# A minibinder against a STAS domain-containing protein

Target, a STAS domain-containing protein from a Planctomycetales bacterium: MKRRNVLDIDLLDDAIFVTPKQNIGSLMDLELRDACAELNKVVDDNQVRYAIVDLAHLNYFGSSVLDWMISLWKHVKLQNGGLALCNVSPVGMEILQTSNLDSRWTIAGTRAEALAKLRENEPADSE

Starting binder, 94 residues: MLKLRLFDENGKELDVKAEASSSDLEKIIDAVVEALEEIYDLEEDDGEYNVIRAKRKKMAFIFVKFRVNGEEKTLYVKAKVEGDEVKVTIKELN

Modelled complex:
């Protein structure tokens, strides 16, 4: 069997780190839909609250990648969580601004910073 | 070497000999995929898989897709290091 390698995905407690690879832009829509469905199933089954999308390998991304990120965002919202982006290029920022997503999603410089910002949206507690 | 113990969705242990060369999660994934190829009689080009890693928990979620008699089959496979063994559960999604 051949390993599909378009998303690098790591689950850590209640957070999931997703890194799209450079070849995601040449992916057929069906392959991206399958990867999205698989990701969402793991998110739901594991009560994942925080999704961090690391865009380090993408200078540019189209509507299919945006739709995929919106889908992931909806699933983590069901757990009262959120989605954050890191390593967003200048072109990537323009795309997000044009789509009005820059005001809806947390944007940070690194994965650790992104997750910390998402956790700051929780009530302060010792839980 | 860690022995793999593989279970179907009913909790029945499958009679297959498989082991991973270490507790490294990529080695475990490779061993699970090889075991699945043996169980389902799959060749290198007969299917594809994707992996989601939970490294801190020493777990992997493996989605396998292949065709049987012209119909697509999808497996949801969980692998977890438990002591000196790897517990593998296989669920058929269709």

The site spans the target's amino terminus (Met1 to Arg4), a strand and loop (Asp8 to Asp13), and a helix (Asp34 to Asn46). The binder's third strand pairs with the target's backbone, while its fourth and fifth strands face the helix.

All structures and binding effects here are computed predictions, not measurements. Each variant is built from and compared with the parent, the best design so far.

## The rim of the binder's sheet

The first variant combines E48Y and Y76Q. Glu48 forms a salt bridge with target Arg4, and Tyr76 lies against target Lys41 and hydrogen-bonds to target Asp45. The predicted verdict on binding is favorable, and this variant becomes the parent. Tyr48 and Gln76 keep the packing but neither polar link, so the contacts do not explain the gain, and neither substitution can take sole credit.

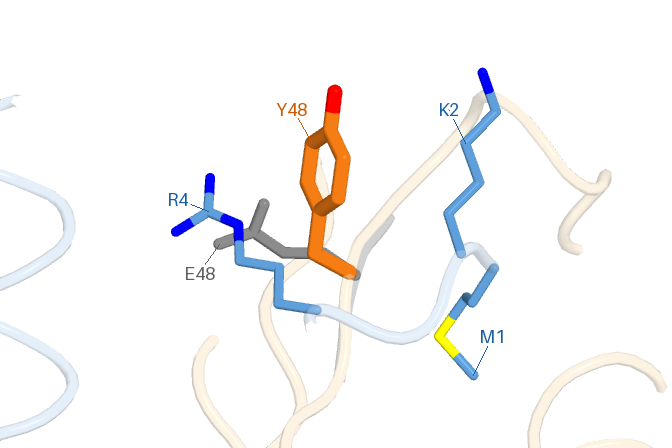
E48Y near target Met1, Lys2 and Arg4, with the old side chain gray, the new one orange and target residues blue. Each close-up shows one of several predicted models, with close polar atoms joined by dashes; the text counts only contacts that most of the models share.

Next come L42V, K65D and Q76F. Leu42 touches target Met1, Lys65 grazes target Asp34, and Gln76 rests on target Lys41. Predicted affinity falls far below the parent's. Val42 and Phe76 keep their partners, but Asp65 sits near target Asp34 and Glu38, and the backbone bond from binder Glu43 to target Met1 disappears. Repulsion between the acids is a plausible contributor.

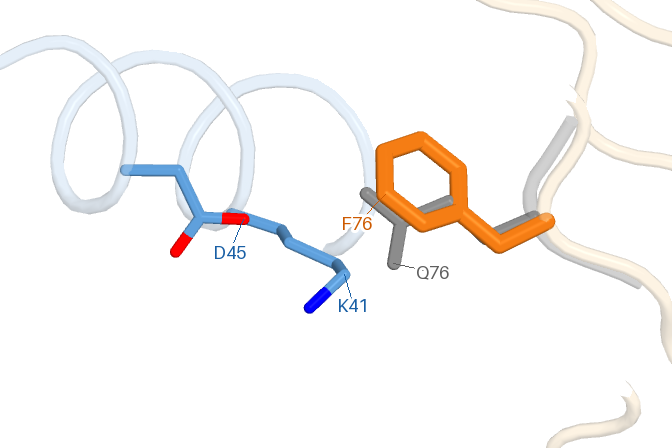
Q76F beside target Lys41 and Asp45.

## The paired strand and flanking loops

I52M and R53L alter the third strand. Ile52 packs against target Ile9 and Val42, while Arg53, though close to target Arg3, forms salt bridges with target Asp8 and Asp10. Together the substitutions undermine the modelled interaction. Met52 keeps Ile9 but trades Val42 for target Leu7, Glu38 and Leu39. Leu53 gives up the salt bridges and a backbone bond to target Leu11, suggesting that the added packing cannot repay the lost polar contacts.

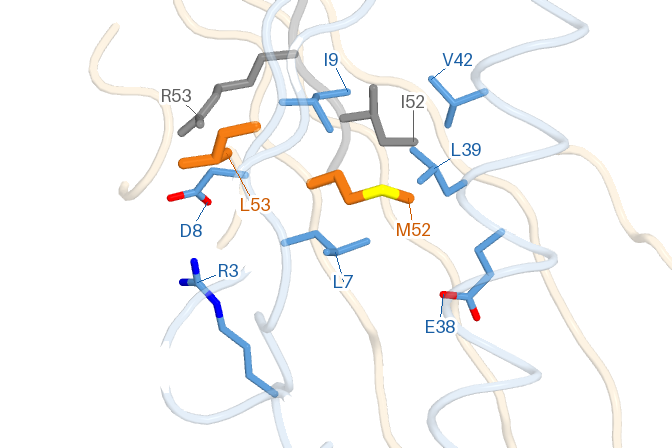
I52M and R53L among target Arg3, Leu7, Asp8, Ile9, Glu38, Leu39 and Val42.

Another variant carries L36K, E43D and R56Q. Leu36 brushes target Met1, Glu43 bonds to it through the backbone, and Arg56 lies on target Leu12 and pairs with target Asp13. The variant is predicted to bind far less strongly than the parent. No reliable arrangement of the complex emerges, so the loss cannot be traced to any particular contact.

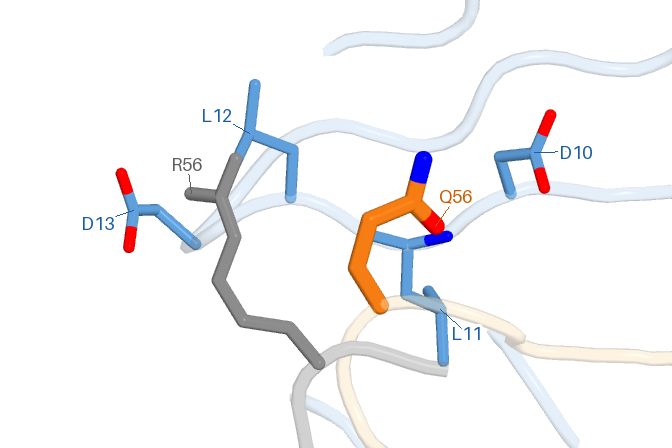
R56Q beside target Asp10, Leu11, Leu12 and Asp13.

R56E alone reverses the charge of the arginine that meets target Leu12 and Asp13. Here the computed verdict is neutral, and the parent stays. Glu56 still rests on Leu12 but has no salt bridge. That ion pair apparently adds little, perhaps because water competes for charges at the edge of an interface.

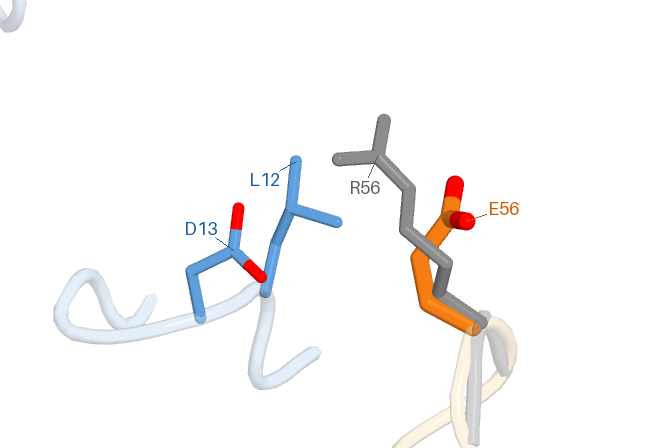
R56E beside target Leu12 and Asp13.

L42E and F63Y change the leucine on target Met1 and the phenylalanine on target Glu38 and Val42. Expected affinity is greatly diminished, and the binder finds no dependable placement. Both substitutions put polar groups into nonpolar contacts, where shedding water is costly, but either could be responsible.

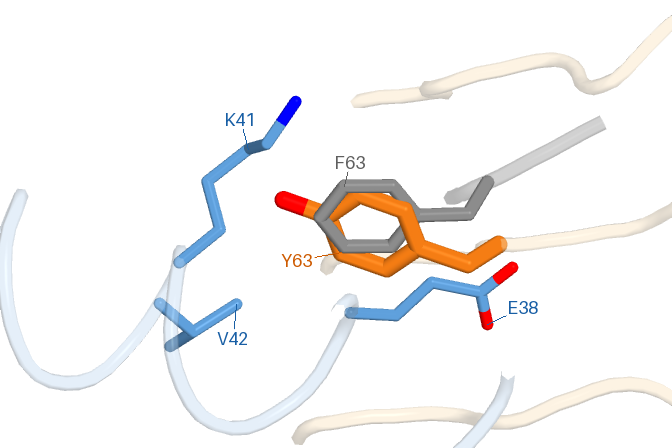
F63Y facing target Glu38, Lys41 and Val42.

L42M, R56L and Q76D replace residues touching target Met1, the Leu12–Asp13 pair and Lys41, respectively. With these, the modelled interaction is severely undermined, and the binding geometry is too uncertain to read. Since position 56 tolerates charge reversal, losing its salt bridge is unlikely to be the whole cause.

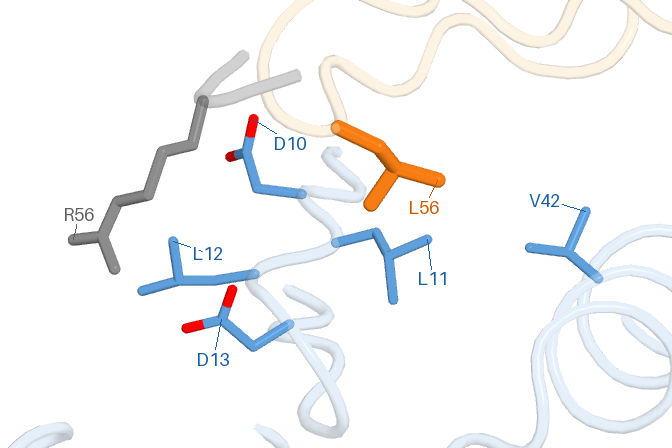
R56L, with the variant laid onto the parent's pose, near target Asp10, Leu11, Leu12, Asp13 and Val42.

## The hydrophobic patch around target Val42

I52A shortens the side chain that lies between target Ile9 and Val42. This variant is predicted to bind much more weakly than the parent. Ala52 still reaches both residues, but a methyl group fills far less space, and poor filling is the likely penalty. Farther away, binder Glu37 and Glu43 lose their hydrogen bonds to target Met1.

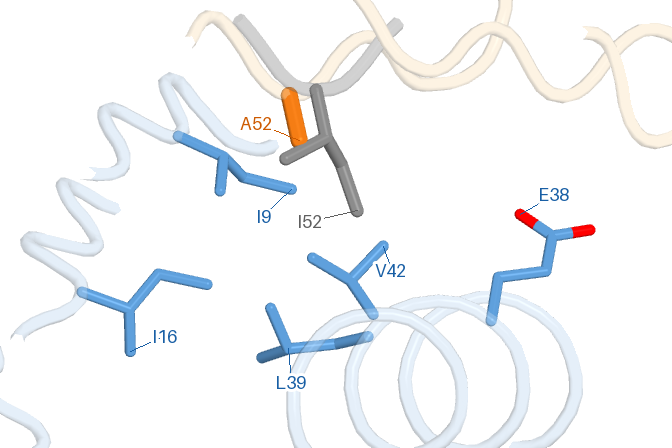
I52A among target Ile9, Ile16, Glu38, Leu39 and Val42.

E44F and I52L follow. Glu44 touches target Lys2 and makes a backbone bond with target Met1, while Ile52 spans target Ile9 and Val42. The predicted verdict is strongly unfavorable. The binder shifts, Leu52 meets target Leu39 in place of Val42, and Phe44 keeps only the backbone bond. Binder Arg53 also loses its links to target Asp10 and Leu11. Leucine branches differently from isoleucine and may disturb the strand pairing, although E44F could share the blame.

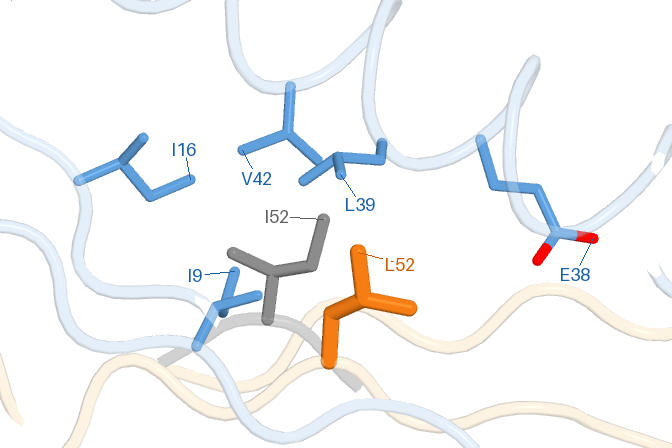
I52L among target Ile9, Ile16, Glu38, Leu39 and Val42.

I29A, I52F and A54D are made together. Ile29 only skims target Arg3, Ile52 sits on target Ile9 and Val42, and Ala54 touches target Leu11. Computed affinity drops steeply. Ala29 has no lasting contact, Phe52 extends to target Glu38 and Leu39, and Asp54 presses a charge against Leu11. Crowding by the ring and burial of the acid are both plausible costs, so wider contact need not mean better fit.

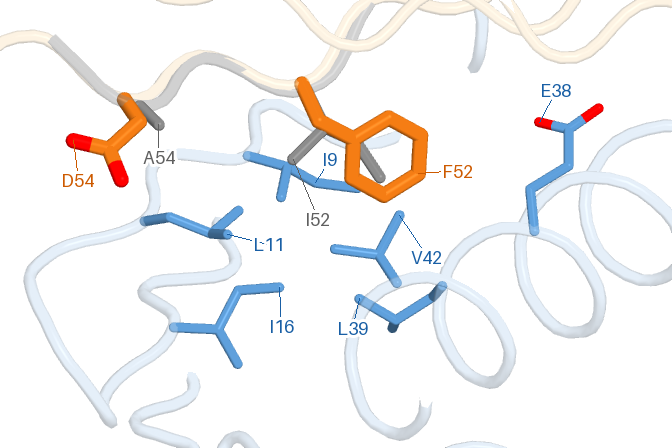
I52F and A54D with target Ile9, Leu11, Ile16, Glu38, Leu39 and Val42.

F63I removes the ring that covers target Glu38 and Val42. The substitution badly undermines the predicted interaction. Ile63 touches only Glu38, and binder Asn50 loses its hydrogen bond to that residue. Hydrophobicity alone seems insufficient without the reach and flat face of phenylalanine.

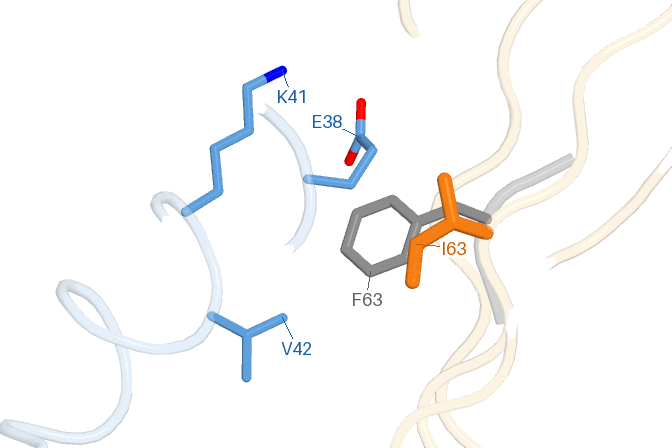
F63I facing target Glu38, Lys41 and Val42.

G47L is paired with F61I. Gly47 makes a backbone bond with target Lys2, and Phe61 leans on target Val42. The variant is expected to bind far less strongly than the parent. Leu47 loses the bond, and binder Glu37 and Leu42 let go of target Met1. Ile61 still touches Val42, though perhaps less fully than a ring. This variant alone cannot separate the two effects.

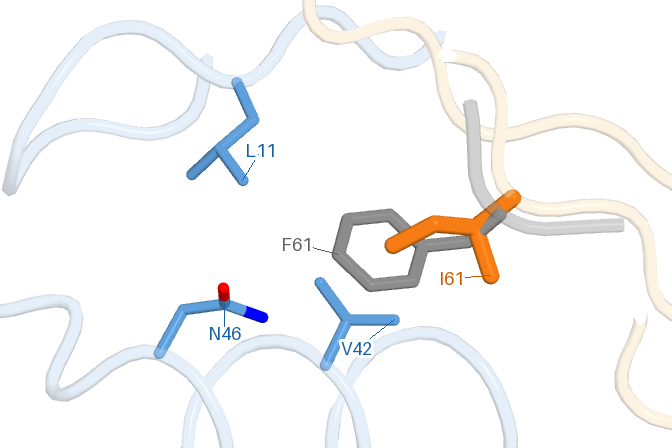
F61I near target Leu11, Val42 and Asn46.

F63W enlarges the ring over target Glu38 and Val42. The modelled verdict is unfavorable, though milder than for isoleucine. Trp63 retains both partners, while binder Glu43 loses its backbone bond to target Met1. An aromatic face seems to suit this spot, but the bulkier indole may nudge the binder out of place.

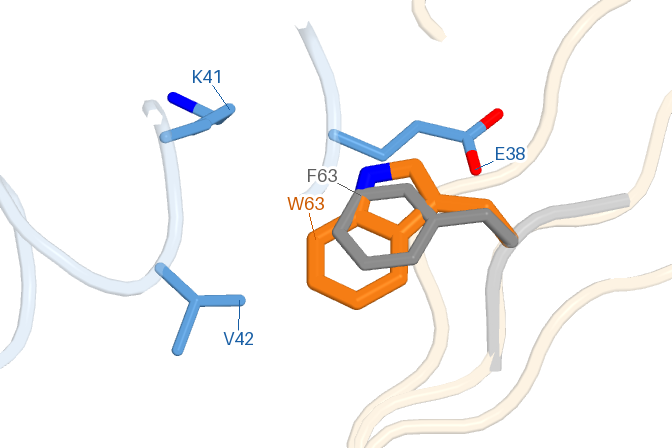
F63W facing target Glu38, Lys41 and Val42.

## The amino terminus and the charged helix face

L42F and E44D alter the loop where Leu42 packs against target Met1 and Glu44 contacts target Met1 and Lys2. Predicted affinity is diminished relative to the parent. Phe42 still touches Met1, but Asp44 makes no stable contact and the backbone bond from binder Glu43 is lost. The loop probably holds the terminus less well, through either substitution or both.

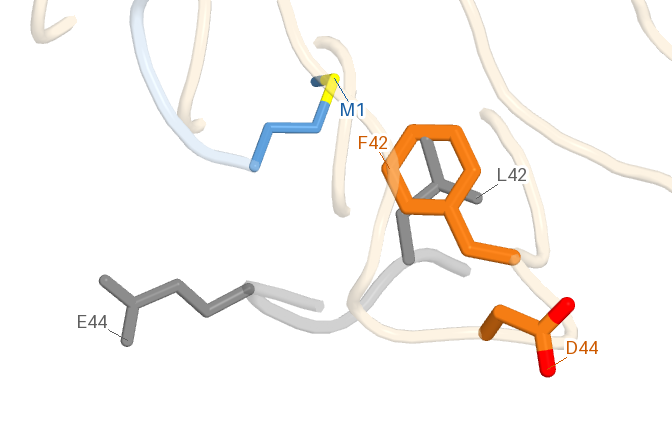
E44D and L42F beside target Met1, with the parent laid onto the variant's pose.

E38K, K65R and E85K come next. Binder Glu38 and Glu85 make no persistent target contact, and Lys65 scarcely reaches target Asp34. These substitutions reinforce the modelled interaction, and the variant becomes the parent. Arg65 packs against target Asp34 and Glu38 and forms salt bridges with both, although binder Glu43 loses its bond to target Met1. Arginine's broad guanidinium group offers a likely explanation, consistent with the loss in the K65D variant. The new lysines stay clear of the target but could contribute through overall charge.

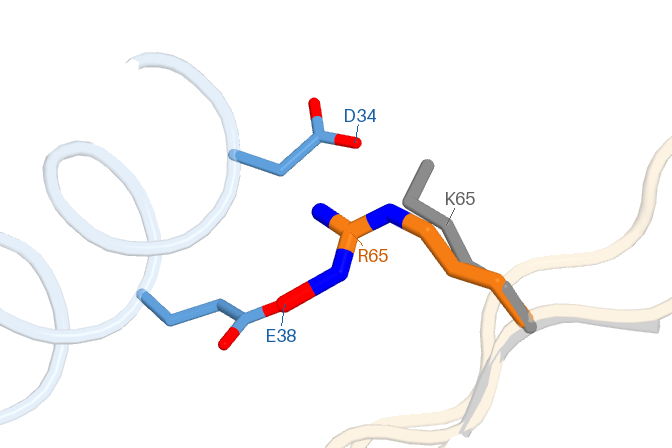
K65R beside target Asp34 and Glu38.

N50T replaces an asparagine that touches and hydrogen-bonds to target Glu38. The variant is predicted to bind less strongly than the parent. Thr50 keeps the hydrogen bond but packs on target Asn5 instead, and binder Gly47 loses its backbone bond to target Lys2. The branched side chain may fit less well against the helix.

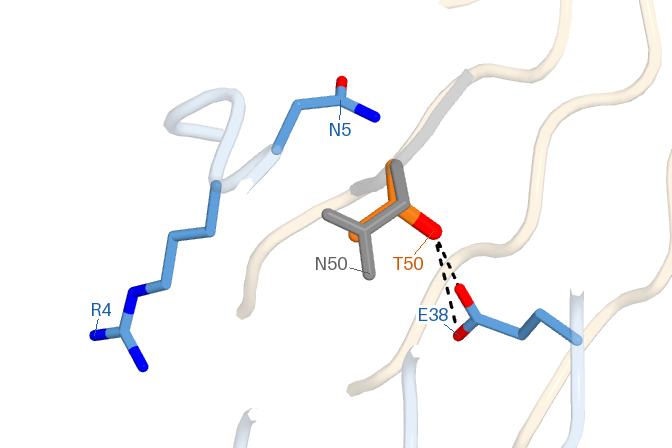
N50T near target Arg4, Asn5 and Glu38.

Q76E puts a charge on the side chain resting against target Lys41. The computed verdict is favorable, and the substitution is carried forward. Glu76 keeps the packing and adds a salt bridge to Lys41, which apparently outweighs the nearness of target Asp45. Binder Glu43 also regains its bond to target Met1. Aspartate here belonged to a much poorer variant, but its shorter reach was never tested alone.

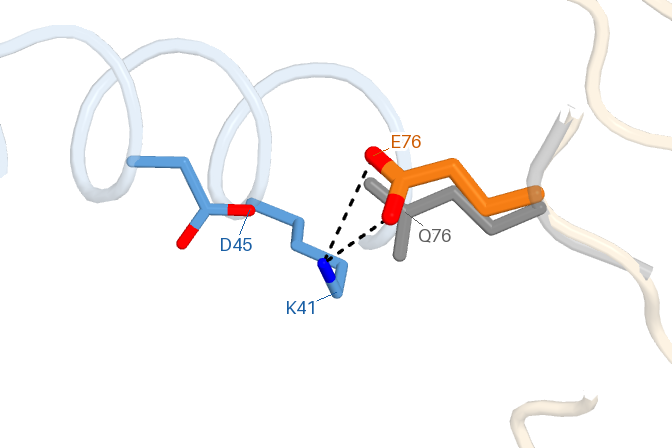
Q76E beside target Lys41 and Asp45.

G47L and R56E are now combined, replacing the glycine bonded to target Lys2 and the arginine on target Leu12 and Asp13. Predicted affinity stays about level, and the parent is kept. Leu47 packs on Lys2 and Glu56 on Leu12, while binder Glu37 exchanges target Met1 for a salt bridge with Lys2. This tolerance suggests that F61I drove the earlier loss with G47L, although the parents differ.

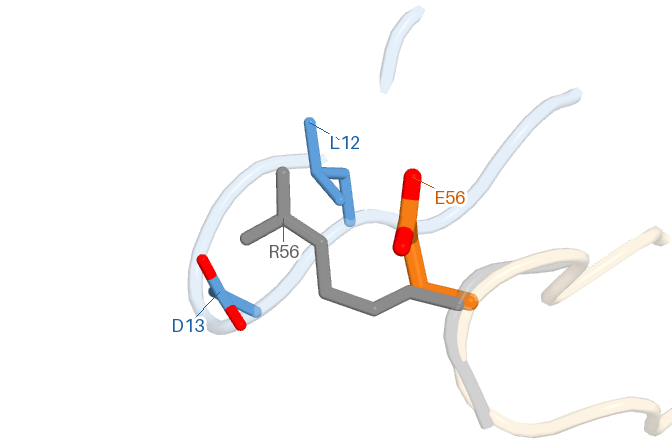
R56E beside target Leu12 and Asp13.

## What the target wants

The best design carries E38K, E48Y, K65R, Y76E and E85K. It is predicted to bind far better than the starting design, and its interface is modelled with confidence.

Final binder: MLKLRLFDENGKELDVKAEASSSDLEKIIDAVVEALEKIYDLEEDDGYYNVIRAKRKKMAFIFVRFRVNGEEKTLEVKAKVEGDKVKVTIKELN

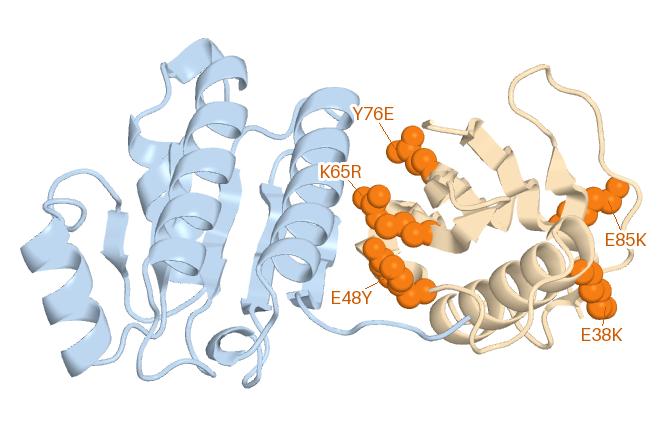
The final complex, with the target pale blue, the binder pale orange and side chains that differ from the start as orange spheres.

The predictions favor a closely fitted hydrophobic center: isoleucine at binder position 52 between target Ile9 and Val42, phenylalanine at 63, and probably phenylalanine at 61. Around it they favor complementary charges, with Arg65 facing target Asp34 and Glu38, Glu76 facing target Lys41, and probably Arg53 facing target Asp8 and Asp10. Asn50 is preferred to threonine beside target Glu38. The third strand's backbone pairing and Leu42 on target Met1 seem worth preserving, although position 42 was never changed alone. Position 56, and apparently 47, allow more freedom.

The predictions discourage shrinking Ile52 or replacing Phe63 with a smaller or bulkier side chain. On the less certain evidence of combined substitutions, they also discourage other shapes at position 52 and acids placed against target Met1, Leu11 or the Asp34–Glu38 pair.